# Reading a nanobody interface on a thioredoxin domain

The target is a thioredoxin domain-containing protein from Bacilli. Its binding site combines loop residues, helical side chains and the edge of a strand.

Target sequence: MKSIVVYGAKWCSYCKKLENWLVDNEHNYEFKDIDNEVNNQELNTYDAHGIPFIIIKDNDTKHTIEGFNPEQIKNVINS

Starting nanobody: EVQLVESGGGLVQAGGSLRLSCAASGSNFAPLIMGWYRQAPGKQRVVVASISHDGSTDYSNSVKGRFTISRDNAKNTVYLQMNSLKPEDTAVYYCWLRGVGGREYWGQGTQVTVSS

Here is the predicted structure of the unmutated complex.
């Protein structure tokens, strides 16, 4: 049971690609729009350099992924 | 692979203006921060200006009030409006961004020459 959180923006084409990929592959996720100041401040607490920025939680383990990288997401989900 | 392509450089008389642009392509991410560096002959490469996705800017003291950085988030493109140009602004201007894993990416540079 893994949870997926995506920090992204509506102007970000790679964020749109990621959302489409998650839907197509039947993964539930929460989208946090960084044009919202609270979400942007949350993102600033991570060492992120680009969006989409993905957090996958699996029990007590947290994984972070930067950018549209379906293979890396699959590897975390299937691990 | 991330590629940065600069344009807009050239020769201009002192007091004149130029507008540089740089588009990022070949990435799988939108960068949170982009900017411009320059390298004058015989000098080290130094920061000119940077801009975050939220519009926050930072300028070197030598260009404050004369240069304006801006970005188009949807196009992953950064601009540098250079006004009141001086001969000491003569340099190769490099587009820059920090990408995934903190990796720095650089353009090939565009020459700006300001004649007196």
């Amino acid at each position: 049971m893994k949870s997926i959180v995506v920090y992204g923006a509506k102007w970000c084409s790679y964020c749109k690609k990621l959302e489409n990929w998650l839907v197509d592959n039947e993964h539930n996720y929460e989208f946090k729009d960084i044009d919202n100041e609270v979400n942007n401040q949350e993102l600033n607490t991570y060492d992120a350099h680009g969006i989409p920025f993905i957090i996958i939680k699996d029990n007590d383990t947290k994984h972070t992924i930067e950018g549209f990288n379906p293979e890396q997401i699959k590897n975390v989900i299937n691990s | 692979e991330v590629q940065l392509v600069e344009s807009g450089g050239g020769l201009v008389q002192a007091g004149g203006s130029l507008r540089l642009s740089c588009a990022a392509s070949g990435s799988n991410f939108a960068p949170l921060i982009m900017g411009w560096y320059r390298q004058a002959p015989g000098k080290q490469r130094v920061v000119v200006a940077s801009i975050s996705h939220d519009g926050s800017t930072d300028y070197s003291n030598s260009v404050k009030g004369r240069f304006t950085i801006s970005r188009d988030n949807a196009k992953n493109t950064v601009y540098l409006q250079m006004n009141s140009l001086k001969p000491e602004d003569t340099a190769v201007y490099y587009c820059w961004l920090r990408g995934v894993g903190g990796r720095e990416y650089w353009g090939q540079g565009t020459q700006v020459t300001v004649s007196s």

All structures and binding outcomes here are computed, not measured in the lab. Numbering runs sequentially along each chain, without an antibody scheme. Substituted residues always belong to the binder, and the residues they touch belong to the target. Each candidate is built from and compared with the reference, the best design so far.

## p.Leu32Phe

In CDR1, Leu32 nestles against the target's Leu43, Ala48, His49 and Gly50, with a backbone hydrogen bond to His49. Would phenylalanine be preferred here?

No, the reference is predicted to bind far better, and the candidate has no reliable pose. A rigid ring may suit this spot less well than leucine's smaller, branched chain.

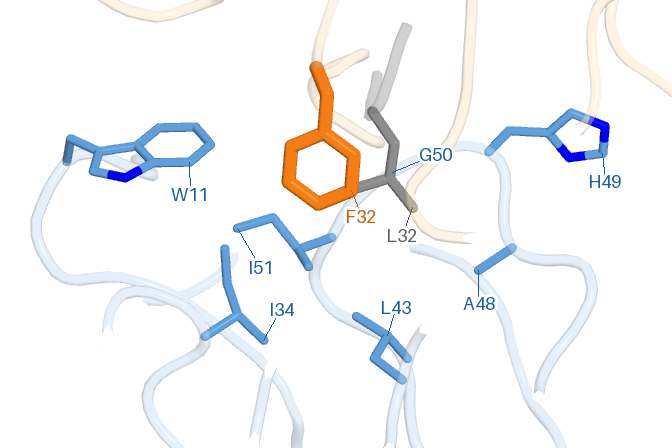
Close-up of p.Leu32Phe near Leu43 and His49, with the old side chain gray, the new one orange and target residues blue. Dashes in these pictures mark polar contacts in a single prediction; the text follows the consensus of the predictions, so the two can differ.

## p.Asn28Val + p.Asp54Gln + p.Gly101Leu

Asn28 lies against the target's Gly67 and Phe68, hydrogen-bonding to the latter's backbone. Asp54 (CDR2) grazes Asn40, and the backbone of Gly101 (CDR3) bonds to Glu66. Any binding benefit from these substitutions?

None; they are a large predicted liability, leaving the placement uncertain. Branched side chains might distort either loop's backbone bonding, but no single cause is isolated.

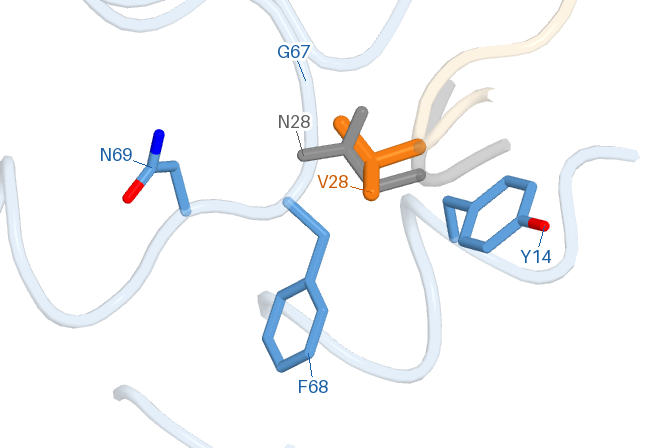
p.Asn28Val with the target's Tyr14, Gly67 and Phe68.

## p.Ser27Phe + p.Phe29Val + p.Pro31Arg

Ser27 makes a backbone hydrogen bond with the target's Tyr14. Phe29 brushes Tyr14, Gly50, Ile51 and Gly67, while Pro31 skims His49 and Gly50. Does this combination make the binder stick better?

No, predicted binding is much worse, with no dependable pose. Losing proline's rigidity may unsettle CDR1, though either accompanying change could matter.

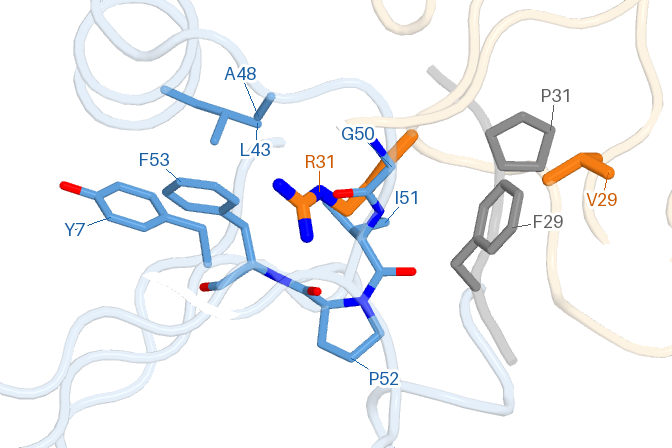
p.Pro31Arg + p.Phe29Val overlaid on the earlier design's pose, near the target's Gly50, Ile51 and Pro52.

## p.Asp54Thr

Asp54 only just reaches the target's Asn40. Is threonine a help, a hindrance or neither?

Neither, really: predicted binding stays about level, so the reference stands. Thr54 is equally peripheral, suggesting that the negative charge contributes little.

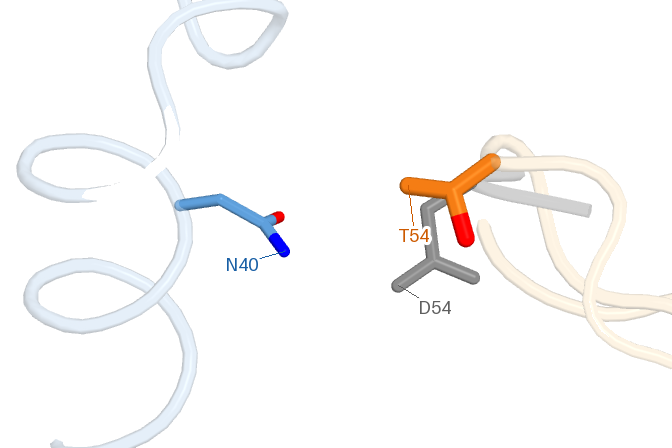
p.Asp54Thr beside the target's Asn40.

## p.Asn28Asp + p.Pro31Ile + p.Asp54Asn

Asn28 bonds to the target's Phe68 backbone, Pro31 skims His49 and Gly50, and Asp54 grazes Asn40. Would this candidate be preferred?

No, the reference is expected to bind far better. No convincing complex emerges. Aspartate lacks asparagine's side-chain hydrogen-bond donor, but the lost proline is another suspect.

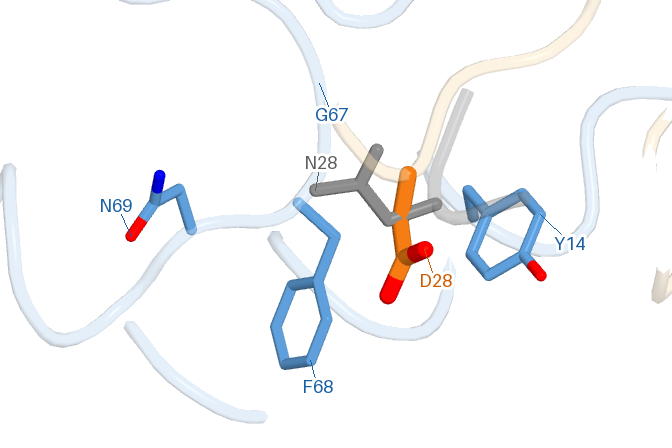
p.Asn28Asp with the target's Gly67, Phe68 and Asn69.

## p.Ser27Thr + p.Asn28Gly + p.Phe29Tyr

Ser27 bonds to the target's Tyr14, Asn28 engages Gly67 and Phe68, and Phe29 sits loosely near Gly50 and Ile51. Any benefit from reworking this stretch?

Yes, a predicted benefit, and this becomes the reference. Gly28 keeps only the backbone bond to Phe68, Thr27 and Tyr29 touch lightly, and the binder's Gly101 loses its bond to Glu66. These contacts do not explain the gain; glycine may let the loop settle more comfortably.

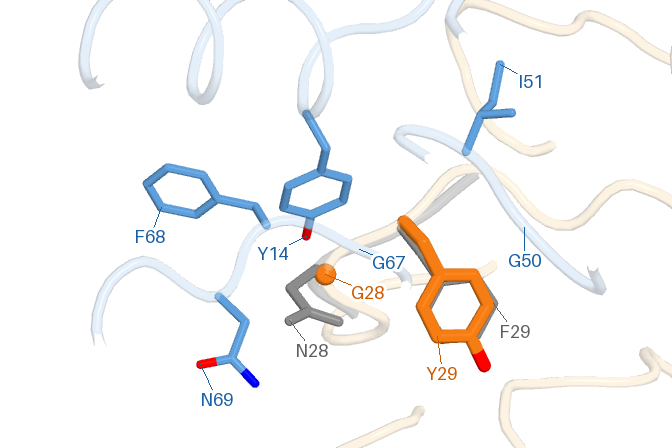
p.Asn28Gly + p.Phe29Tyr near the target's Tyr14, Ile51 and Phe68.

## p.Tyr29Phe + p.Pro31Asn + p.Arg98Thr

Tyr29 and Pro31 lightly touch the target around Gly50, while Arg98 in CDR3 rests on His49. Do these substitutions strengthen binding?

No, computed binding falls sharply and the pose becomes uncertain. Threonine may be too short to reach His49, and CDR1 again loses its proline.

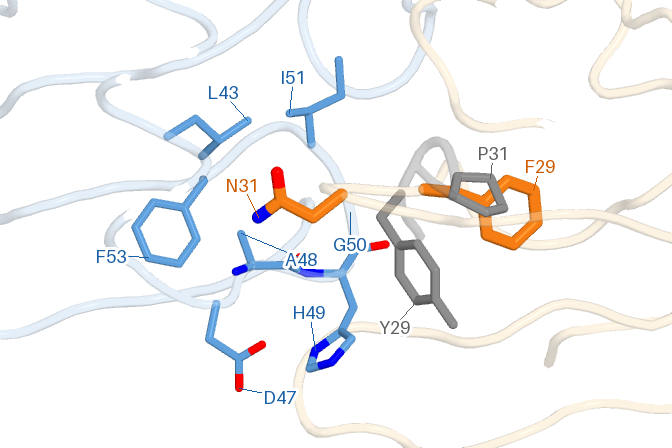
p.Tyr29Phe + p.Pro31Asn overlaid on the earlier design's pose, near the target's His49, Gly50 and Ile51.

## p.Gly26Asn + p.Tyr29Gly + p.Arg98His

Gly26 and Tyr29 brush the target's Tyr14, and Arg98 leans on His49. What is the verdict on this trio?

A predicted hindrance. Asn26 and Gly29 remain marginal, while His98 still meets His49. The binder's Val100 even gains Gly50 and Gly67, and Gly101 regains Glu66. Consecutive glycines at 28 and 29 may leave CDR1 too flexible.

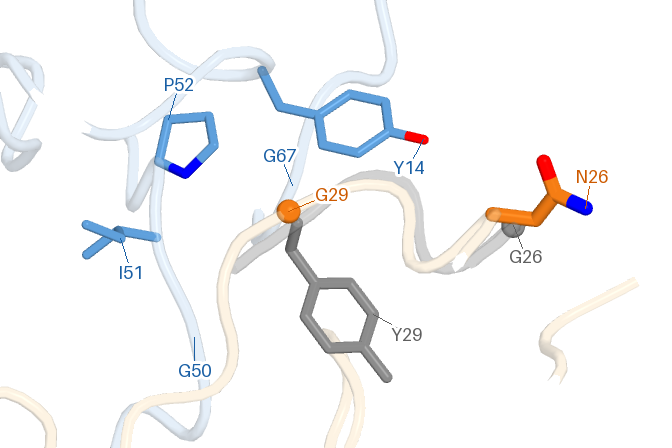
p.Tyr29Gly + p.Gly26Asn with the target's Tyr14, Ile51 and Pro52.

## p.Gly28Asn + p.Leu32Phe + p.Val100Leu

Gly28 bonds to the target's Phe68, Leu32 sits against Leu43 and Ala48 to Gly50, and Val100 meets Glu66. Would this candidate engage the target better?

No, the reference is predicted to bind much better. Asn28 recovers its original contacts, Phe32 adds Ile51 and Leu100 keeps Glu66, but the binder's His53 loses Ile34. Phe32, already costly alone, is the likeliest culprit.

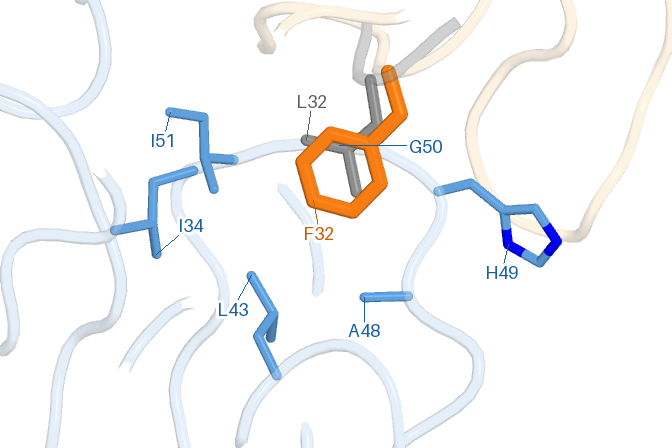
p.Leu32Phe among the target's Ile34, Leu43, His49 and Ile51.

## p.Gly26Leu + p.Gly28Met + p.Leu32Lys

Gly26 grazes the target's Tyr14, Gly28 bonds to Phe68, and Leu32 covers Leu43 and Ala48 to Gly50. Any gain from longer side chains?

None; the predicted penalty is large, without a trustworthy pose. Lysine's charge probably suits Leu32's largely nonpolar surroundings poorly, and replacing the glycines could also strain the loop.

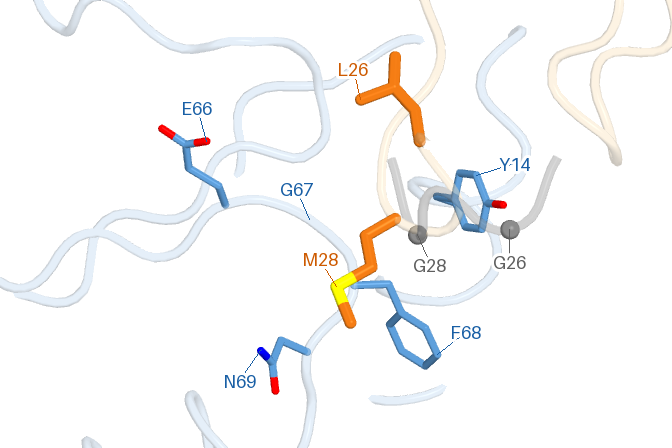
p.Gly28Met + p.Gly26Leu near the target's Tyr14, Gly67 and Phe68.

## p.Tyr29Phe + p.Leu32Tyr + p.Asp54Gly

Tyr29 and Asp54 make glancing contacts, near the target's Gly50 and Asn40 respectively, while Leu32 fits closely against Leu43 and His49. Does this set improve the grip?

No, modelled binding is far worse, with no settled placement. Another ring at 32 is a plausible cause, although it is not isolated.

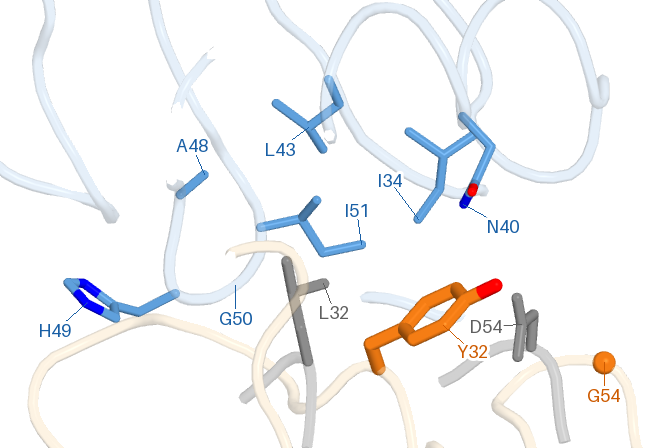
p.Leu32Tyr + p.Asp54Gly with the target's Asn40, Leu43 and His49.

## p.Glu104Asp

Glu104 in CDR3 has no lasting contact with the target. Does shortening it help, hinder or do neither?

It is a predicted help, and the candidate becomes the reference. Asp104 also stays clear of the target, so contacts offer no explanation. An indirect effect on loop shape is possible.

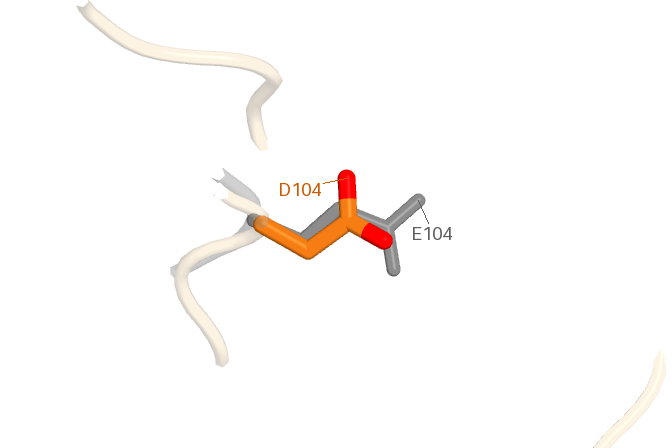
p.Glu104Asp, with no target residue close enough to draw.

## p.Gly102Leu

Gly102 in CDR3 skims the target's His49. Would leucine be preferred?

No, the reference is expected to bind better, even though Leu102 presses against His49 and the binder's Leu32 gains Ile51. The loop may need glycine's backbone freedom more than added packing.

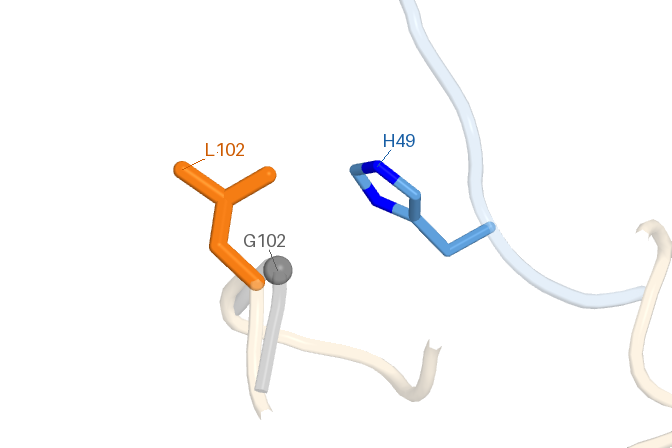
p.Gly102Leu beside the target's His49.

## p.Gly26Ile + p.Pro31Asn + p.Gly102Ser

Gly26 brushes the target's Tyr14, while Pro31 and Gly102 lightly touch His49. Any benefit here?

None; this is a severe predicted liability, and no pose is credible. All three original residues can shape loops, which may matter more than their faint contacts.

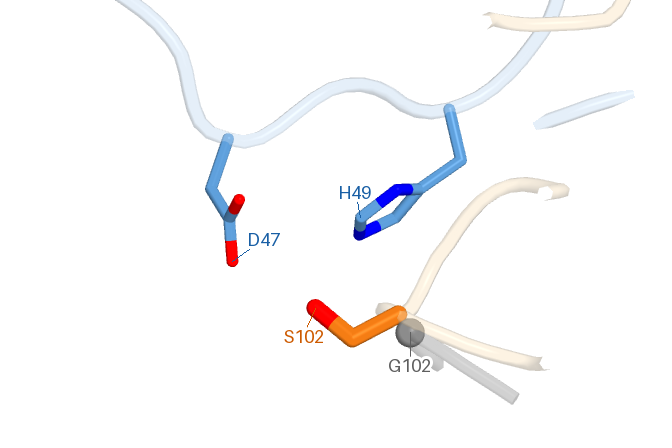
p.Gly102Ser overlaid on the earlier design's pose, near the target's Asp47 and His49.

## p.Leu32Met

Leu32 contacts the target's Leu43 and Ala48 to Gly50. Does unbranched methionine make the binder stick better?

No, predicted binding worsens. Met32 keeps the His49 backbone bond and reaches Ile51, but gives up Leu43 and Ala48. The binder's Asp54 also loses a hydrogen bond it makes to Asn40 in this reference. Leucine's shape seems to matter beyond its hydrophobicity.

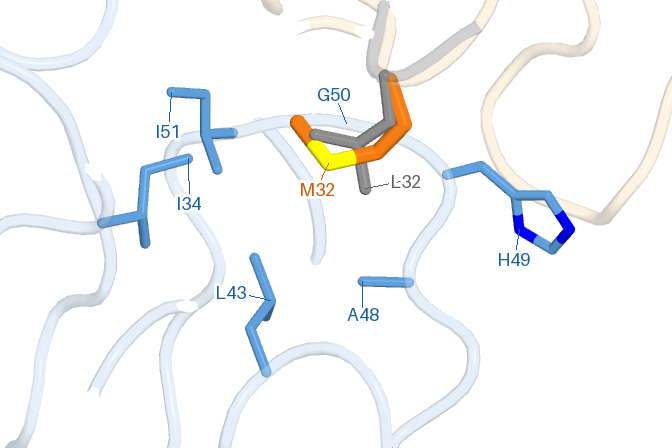
p.Leu32Met among the target's Leu43, Ala48, His49 and Ile51.

## p.Ala30Ile + p.Leu32Thr + p.Gly99Ser

Ala30 touches the target's Trp11 and Ile51, bonding to the latter's backbone. Leu32 spans Leu43 and Ala48 to Gly50, and Gly99 grazes His49. Help, hindrance or neither?

A major predicted hindrance. Ile30 adds Cys12, Thr32 bonds to the Ala48 and His49 backbones but loses Leu43, and Ser99 stays peripheral. The binder's Tyr29 loses Gly50, and His53 loses Trp11. New polar bonds apparently cannot offset the disturbed packing.

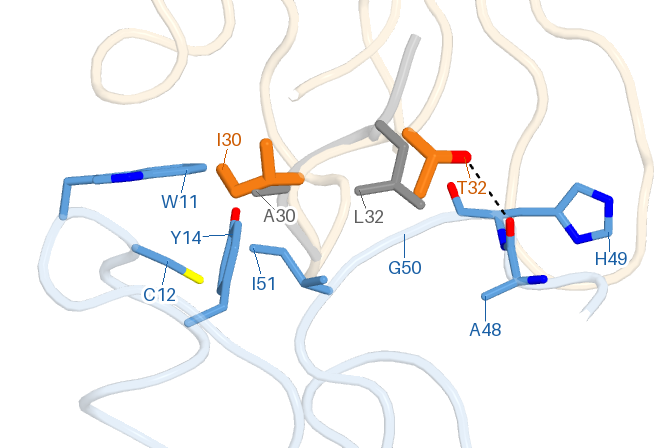
p.Ala30Ile + p.Leu32Thr with the target's Trp11, Cys12, His49 and Ile51.

## p.Tyr29Gln + p.Ser52Arg + p.Asp54Thr

Tyr29 rests on the target's Gly50, Ser52 in CDR2 has no stable contact, and Asp54 bonds to Asn40. Would this candidate be preferred?

Yes, it is predicted to bind better and becomes the reference. Gln29 keeps Gly50, Arg52 just reaches Asn44, Thr54 merely brushes Asn40, and the binder's Gly101 regains its Glu66 bond. Thr54 was neutral earlier, hinting at the other substitutions, but none can claim sole credit.

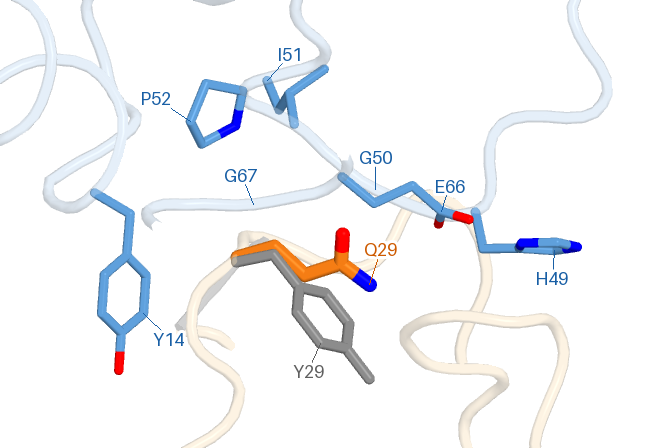
p.Tyr29Gln near the target's Tyr14, Gly50 and Ile51.

## What this target wants

The best design carries p.Ser27Thr + p.Asn28Gly + p.Phe29Gln + p.Ser52Arg + p.Asp54Thr + p.Glu104Asp. It is predicted to bind far better than the start, with a confidently modelled interface.

Final sequence: EVQLVESGGGLVQAGGSLRLSCAASGTGQAPLIMGWYRQAPGKQRVVVASIRHTGSTDYSNSVKGRFTISRDNAKNTVYLQMNSLKPEDTAVYYCWLRGVGGRDYWGQGTQVTVSS

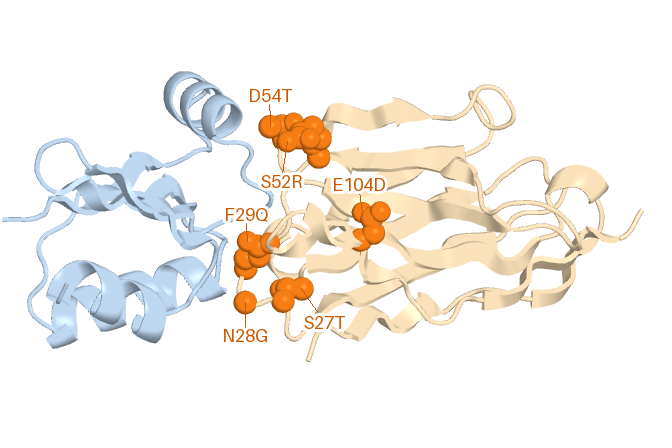
The final complex, with the target pale blue, the binder pale orange and side chains that differ from the start as orange spheres.

The predictions favor a CDR1 whose backbone pairs with the target's: Gly28 with Phe68, Ala30 with Ile51, and Leu32 with His49. Position 32 has the clearest preference, a branched, nonpolar leucine reaching Leu43 and Ala48. Position 29 accepts polar glutamine against Gly50.

Around that core, the binder's small Ala30, His53 and framework Asn73 meet the target's Trp11, with His53 also touching Ile34 and bonding to Asn40. In CDR3, long Arg98 rests on His49 and nonpolar Val100 on Glu66, while Gly101 and Gly102 make backbone bonds to Glu66 and His49. Aspartate is favored at 104, for reasons the contacts leave open.

The predictions argue against rings or methionine at 32 and bulk at 102. Polar residues at 32 and replacements for Pro31 or Gly26 also fare poorly, though only tested in combinations. Extra contacts alone are a poor guide: preserving leucine's fit and the loops' backbone bonds appears to matter more.